Design review: a three-helix-site minibinder against a Kyanoviridae glutaredoxin

The target is a glutaredoxin from Kyanoviridae, shown here as the sequence used, which may be one domain of the protein.

Target sequence: MQNNMDIVMYSIPGCKYCLHAKELFRRAKVDYEHYVVGKDLTKTDLLEKYPLAHGYPYIVIDGEPIVGGLVETAKLFVQKGLVSSKS

Starting binder, 93 residues: GFSEKLKERFRKILKERSFQKELKAYLKGMSEKDAKEFMLEIFSRIFKILLKKDPEASSDSLKSFEKGFDSFFDHFLKNGGNLDEAAFDLLLN

The two are predicted to dock like this:
């Protein structure tokens, strides 16, 4: 069982930083759910659930949106020892 | 005015713990001017979503919201950045 973080990422098609987020999660060996706005849900569906969403990837960990998205998630993972800055 | 249904839905969104936590995180380190602009943008976005769902909504409801925002924001600052019932009353009349 991977650790207890419940990770959800919302993306759009063609989002380059979303590819970087997938790599981060792969390196950290964490499970995550991935939903694509425009395929799996509408933007309105996302905004009804997370009214402050305004950029992609929009990352939510344990029900808490990560303000700063990919960059702040990566910092959090380094702080937790899940990934190394030398990778 | 605003319908009571719209007011209730708006309050419910703003009272969510996760929403308030995320909002505070965005506001951290912002100037007063930047915080005001950001909050107006976000609250207007929420209001527009709710207006679409309200069959009694008029086109002037958004303008009424924007006119009340200055008084709301002044109270918000004086109240230490907290969303209390007085803040909701100023915003939603």

Every structure and every binding outcome below was computed from modelled complexes of the two proteins; none was measured.

1. The first design changed Phe19 to Tyr and Arg45 to Gln in the binder. Together, these changes appeared detrimental to predicted binding. Phe19, on helix 2, had packed against target Leu52. Arg45, on helix 3, had packed on target Leu47 and hydrogen-bonded to the backbone of Pro51 and Ala53. The model gave neither new side chain a settled position, so the contacts do not say which change did the harm. The starting binder remained the running best.

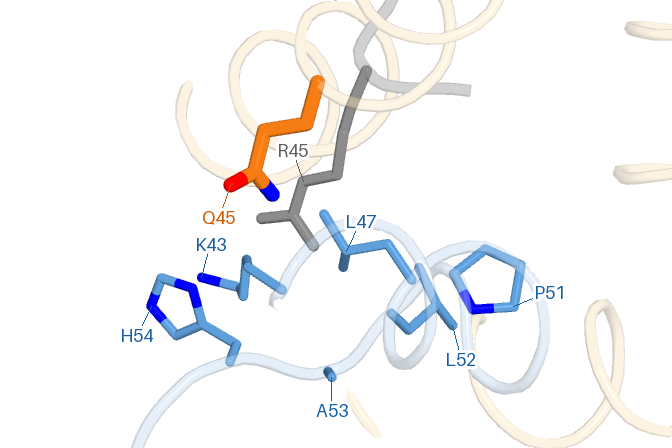
Arg45 to Gln near target Leu47, Pro51, Ala53 and His54, with the old side chain gray, the new one orange and the target's residues blue. These views use one predicted model apiece and draw its polar contacts as dashes; the discussion ignores those that don't recur across predictions.

2. The next design changed Leu23 to Ala and Ala25 to Pro, both on helix 2. Once the pair was introduced, the predicted interaction between binder and target weakened. Leu23 had packed on target Leu52 and Ala25 on target Val67; neither replacement was placed reliably. Proline fits poorly inside a helix, which may have contributed, but the two changes were not separated. Neither was kept.

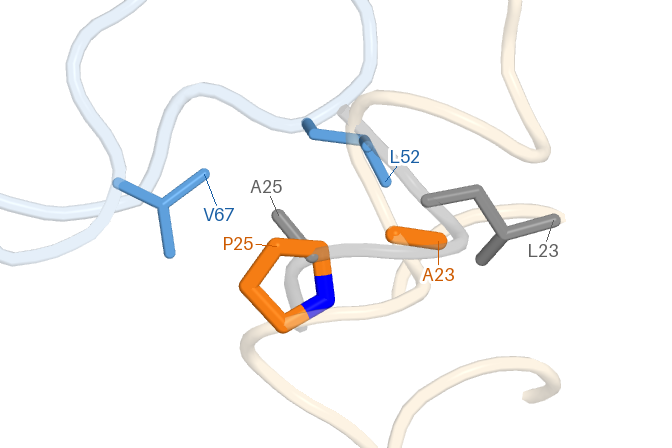
Leu23 to Ala and Ala25 to Pro, beside target Leu52 and Val67.

3. Arg45 to Gln returned, this time with Ile46 to Thr, its neighbor on helix 3. Carrying both, the binder was predicted to attach to the target more firmly. Gln45 kept its packing on target Leu47 and its hydrogen bond to the backbone of Pro51, but lost the one to Ala53. Thr46 made only a marginal contact with Pro51, where Ile46 had packed. Elsewhere, binder Arg9 gained a salt bridge with target Glu48, Ile13 packed on Pro51 and Ser18 packed on Glu64. Those gains may explain the result, though credit cannot be split between the changes. Both were carried forward in the new running best.

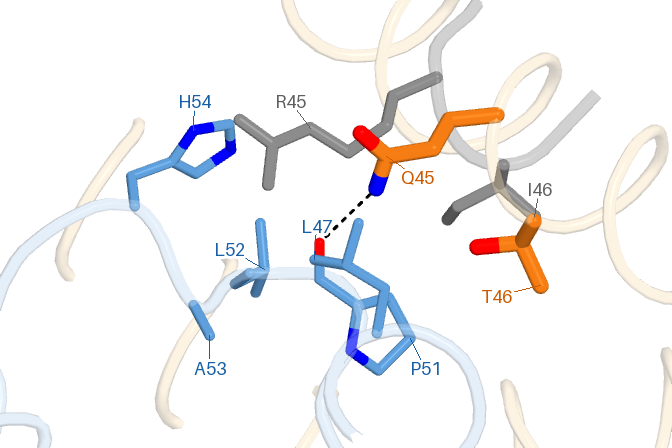
Arg45 to Gln and Ile46 to Thr, near target Leu47, Pro51, Leu52, Ala53 and His54.

4. Glu22 to Val, on helix 2, was tried alone. With this change, the running best was predicted to be much the better binder of the target. Glu22 had packed on target Leu52, Pro65 and Val67 while hydrogen-bonding to Tyr58. Valine is nonpolar and its side chain cannot make that hydrogen bond, a likely part of the loss. Its own position was not resolved. Glu22 stayed.

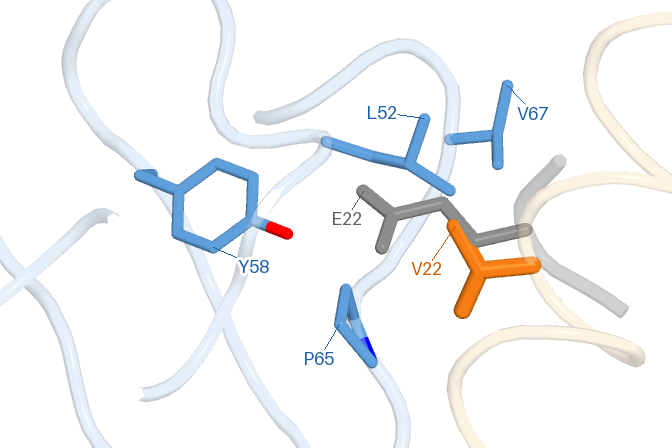
Glu22 to Val, near target Leu52, Tyr58, Pro65 and Val67.

5. Phe19 to Trp came next. The likely effect of this change was that binding got far weaker. In the running best, Phe19 packed on target Pro51 and Leu52. Tryptophan is also aromatic but larger, and the extra bulk may not have been accommodated; the model did not place it with confidence. Phe19 stayed.

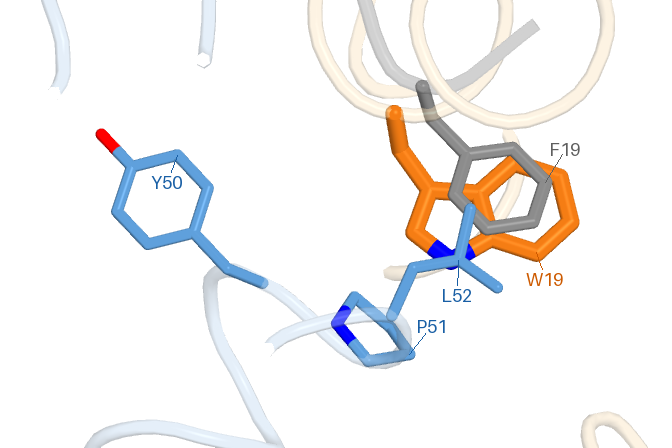
Phe19 to Trp, near target Tyr50, Pro51 and Leu52.

6. Lys21 to Arg, on helix 2, appeared inconsequential for predicted binding. Lys21 had formed a salt bridge with target Glu64, and Arg21 formed one too. Both side chains are positively charged, which probably explains the match. The running best was left with Lys21.

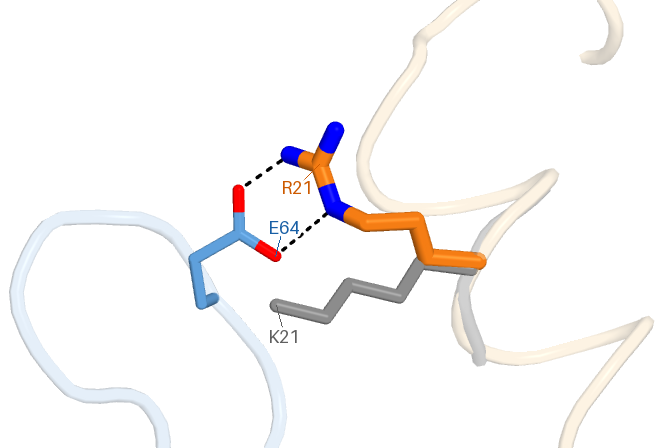
Lys21 to Arg, facing target Glu64.

7. Ser18 to Ile changed a small polar residue on helix 2 to a larger nonpolar one. Once it was introduced, the predicted interaction between binder and target weakened greatly. Ser18 had packed on target Glu64. A nonpolar side chain is a poor partner for that charged residue, which may be why, although Ile18 had no dependable position in the model. Ser18 was retained.

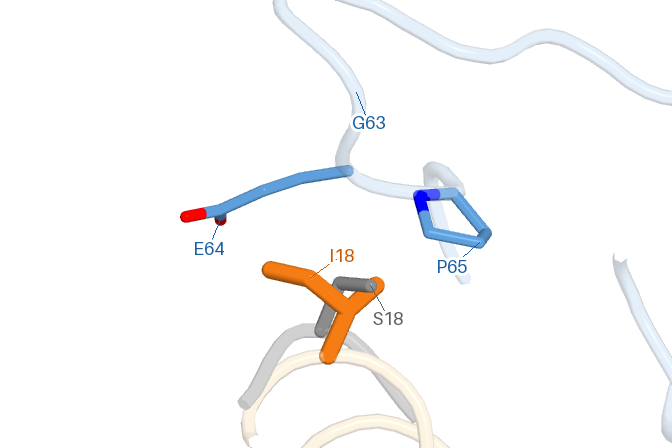
Ser18 to Ile, near target Gly63, Glu64 and Pro65.

8. This design changed Tyr26 to Arg, on helix 2, and Ser64 to Glu, on helix 4. Carrying both, the binder was predicted to attach to the target more firmly. Tyr26 had packed on target Leu52 and Val67. Arg26 instead hydrogen-bonded to the backbone of Leu52 and to His54, and also packed on His54. Its polar, charged side chain may suit that spot, but position 64 touched nothing steadily before or after, and its share of the gain is unknown. Both changes joined the running best.

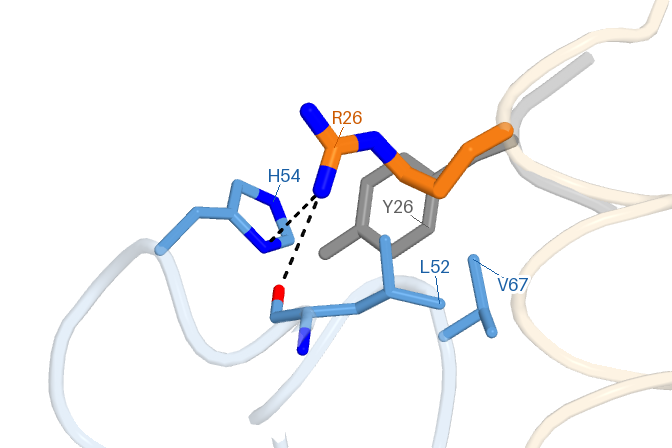
Tyr26 to Arg, near target Leu52, His54 and Val67.

9. Arg17 to Ser and Ser18 to Asp, adjacent on helix 2, were made together. With them in place, the running best was predicted to be the better binder of the target by a wide margin. Arg17 had no steady target contact in the running best, while Ser18 packed on target Glu64. Asp18 would bring a negative charge near a negative residue, and repulsion is a plausible cause. Neither new residue was modelled in a reliable position, and the pair was not carried forward.

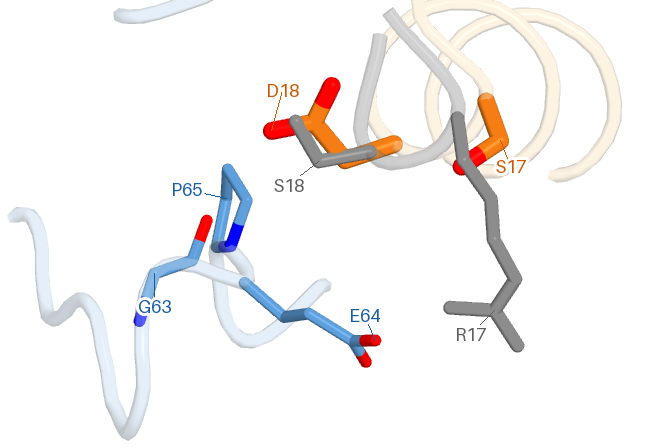
Arg17 to Ser and Ser18 to Asp, near target Gly63, Glu64 and Pro65.

10. Phe19 to Arg was paired with Lys53 to Leu, on helix 3. The likely effect of the pair was that binding got far weaker. Phe19 had packed on target Pro51 and Leu52; Lys53 had packed on target Glu48 and formed a salt bridge with it. Leucine carries no charge to hold that bridge, and arginine puts one in a largely nonpolar contact. Either could have contributed, and the unsettled model does not separate them. Phe19 and Lys53 both stayed.

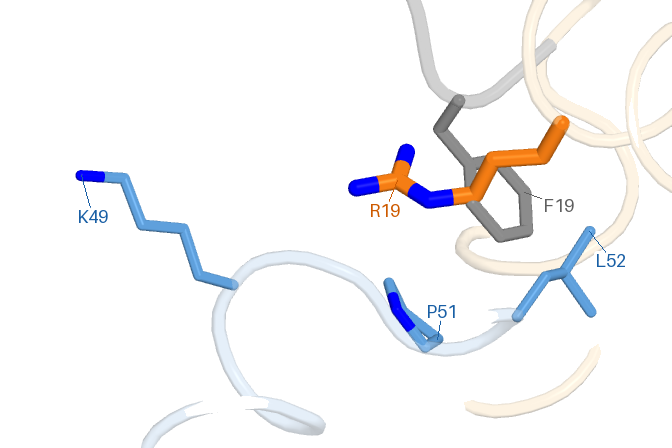
Phe19 to Arg, near target Lys49, Pro51 and Leu52.

11. Lys21 to Glu and Ile49 to Met, on helices 2 and 3, appeared strongly detrimental to predicted binding as a pair. Lys21 had made a salt bridge with target Glu64, and Ile49 had packed on target Thr44, Leu47 and Glu48. Glu21 reverses the charge opposite Glu64, a probable source of repulsion, but the part played by Met49 is unclear. Neither residue had a trustworthy placement, and neither was kept.

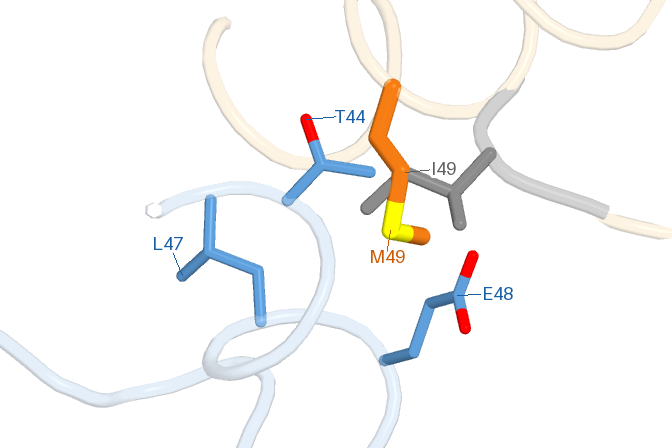
Ile49 to Met, near target Thr44, Leu47 and Glu48.

12. Lys15 to Gly was made on helix 1. Once it was introduced, the predicted interaction between binder and target strengthened. Position 15 had no steady target contact before or after. Elsewhere, binder Leu14 gained packing on target Pro51 and Gln45 a hydrogen bond to His54. Against that, Ser18 lost its packing on Glu64, Leu23 its packing on Leu52, and Arg26 its hydrogen bond to His54. This exchange does not clearly explain the gain. Gly15 was carried forward in the new running best.

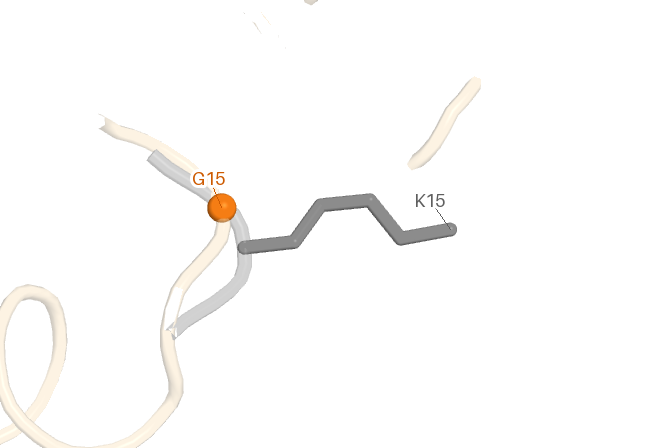
Lys15 to Gly, with no target residue close enough to be drawn.

13. Phe19 to Tyr was now tried alone. Carrying it, the binder was predicted to attach to the target far less firmly. Tyr19 still packed on target Pro51 and Leu52, but contacts shifted around it. Arg9 lost its salt bridge with Glu48, Leu14 its packing on Pro51, and Phe38 its packing on Leu52. In return, Arg26 packed on Val67, Ile42 packed on His54, and Glu41 hydrogen-bonded to His54. Tyrosine's added hydroxyl may be unwelcome in this nonpolar contact. Phe19 stayed.

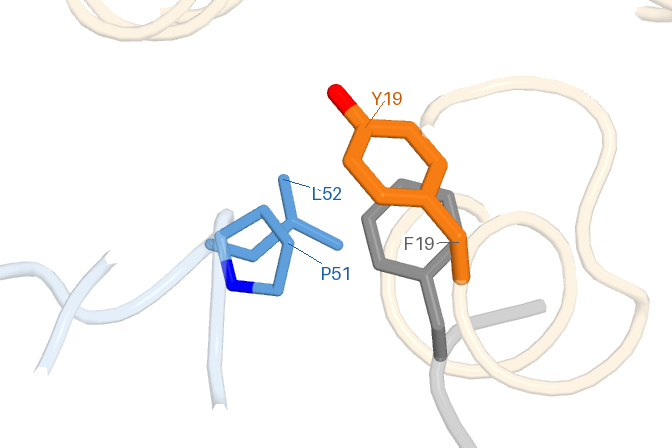
Phe19 to Tyr, beside target Pro51 and Leu52.

14. Glu22 to Met and Phe38 to Lys were combined. If they went ahead, the running best was predicted to be by far the better binder of the target. Glu22 had packed on target Leu52, Pro65 and Val67 and hydrogen-bonded to Tyr58; Phe38, on helix 3, had packed on Leu52. Methionine cannot replace the carboxylate, and lysine brings charge to a nonpolar contact, so both are suspects. No firm placement of either emerged, and both original residues stayed.

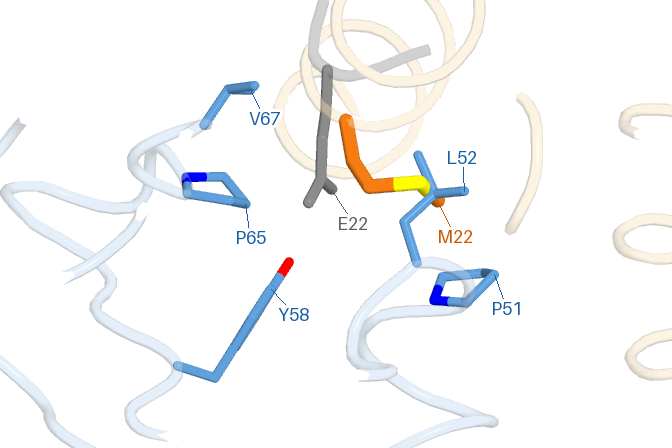
Glu22 to Met, laid onto the earlier design's pose, near target Pro51, Leu52, Tyr58, Pro65 and Val67.

15. Lys33 to Ala and Gln45 to Arg, both on helix 3, were made together. The likely effect was that binding got neither stronger nor weaker. Position 33 had no steady target contact either way. Arg45 kept the packing on target Leu47 and the hydrogen bond to the backbone of Pro51, but lost the one to His54. Packing by Ser18 on Glu64, Leu23 on Leu52 and Arg26 on His54 appeared, perhaps offsetting that loss. The running best kept Lys33 and Gln45.

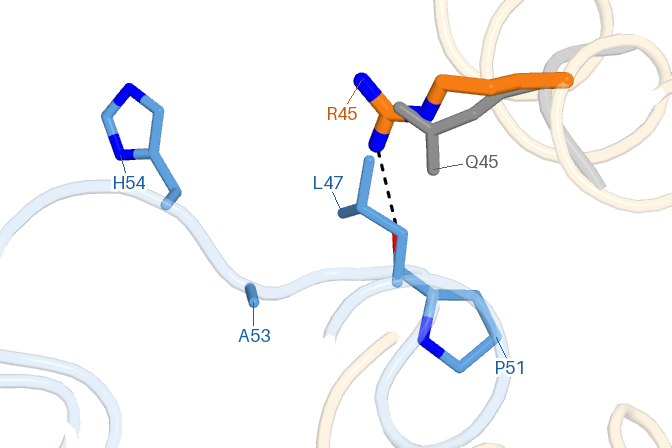
Gln45 to Arg, near target Leu47, Pro51, Ala53 and His54.

16. Ile13 to Leu, on helix 1, appeared detrimental to predicted binding. Leu13 still packed on target Pro51 and also reached Glu48. However, Arg9 lost its salt bridge with Glu48, and Gln45 its hydrogen bond to His54. Losing those polar contacts may have outweighed the added packing. Ile13 stayed.

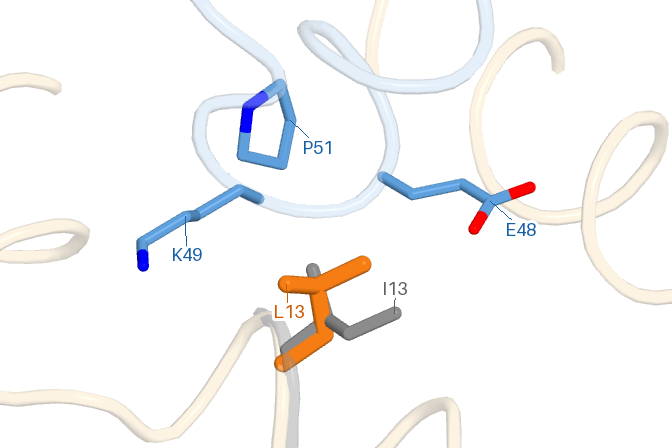
Ile13 to Leu, near target Glu48, Lys49 and Pro51.

17. Ser61 to Ala and Glu64 to Ser were made on helix 4. Once they were introduced, the predicted interaction between binder and target persisted essentially unaltered. Neither position had a steady target contact before or after, which fits the result. The running best was not replaced.

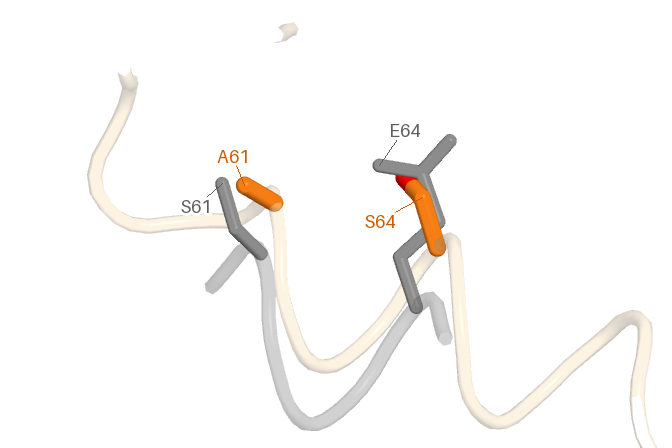
Ser61 to Ala and Glu64 to Ser, with no target residue close enough to be drawn.

The overall best was therefore the design carrying Lys15 to Gly, Tyr26 to Arg, Arg45 to Gln, Ile46 to Thr and Ser64 to Glu. It was predicted to bind far better than the starting binder.

Final binder sequence: GFSEKLKERFRKILGERSFQKELKARLKGMSEKDAKEFMLEIFSQTFKILLKKDPEASSDSLKEFEKGFDSFFDHFLKNGGNLDEAAFDLLLN

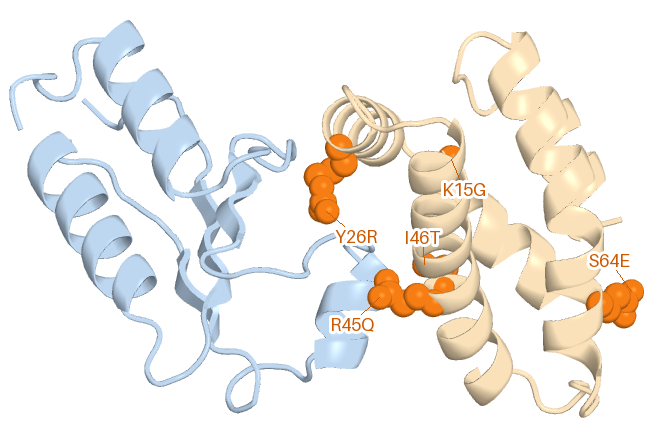
The whole final complex, with the target pale blue, the binder pale orange and the side chains that differ from the start shown as orange spheres.

What this target wants from a binder

The predictions favor a nonpolar core around target Pro51 and Leu52, held by binder Ile13, Leu14, Phe19, Phe38 and Ile42. Phe19 is the clearest case: Tyr and Trp each fared far worse alone, so an aromatic ring was not enough. Ile13 was preferred to Leu.

Beside that core, position 22 favors Glu, which combines packing on Leu52, Pro65 and Val67 with a hydrogen bond to Tyr58. Val alone was far worse, and Met failed in company with another change.

Charge should complement the target. Arg9 and Lys53 face Glu48, where positive side chains are expected to help. Near Glu64, position 21 accepted Lys or Arg, while Glu there was part of a failed pair. Position 18 is best left as Ser; Ile was far worse, and Asp did badly alongside another change.

Position 45 needs a side chain that can pack on Leu47 and hydrogen-bond to the backbone of Pro51. Gln and Arg looked interchangeable in the later comparison, although Lys33 changed at the same time. Ile49 packs on Thr44, Leu47 and Glu48, and is safest kept.

The reasons behind some gains remain open. Arg26 and Glu64 came in together, and Gly15 helped without touching the target. On helix 4, Ser61 and Glu64 could be changed together without predicted cost, so that helix offers little leverage. The main things to avoid are polar or oversized replacements for Phe19, loss of the carboxylate at position 22, and negative charge facing Glu64.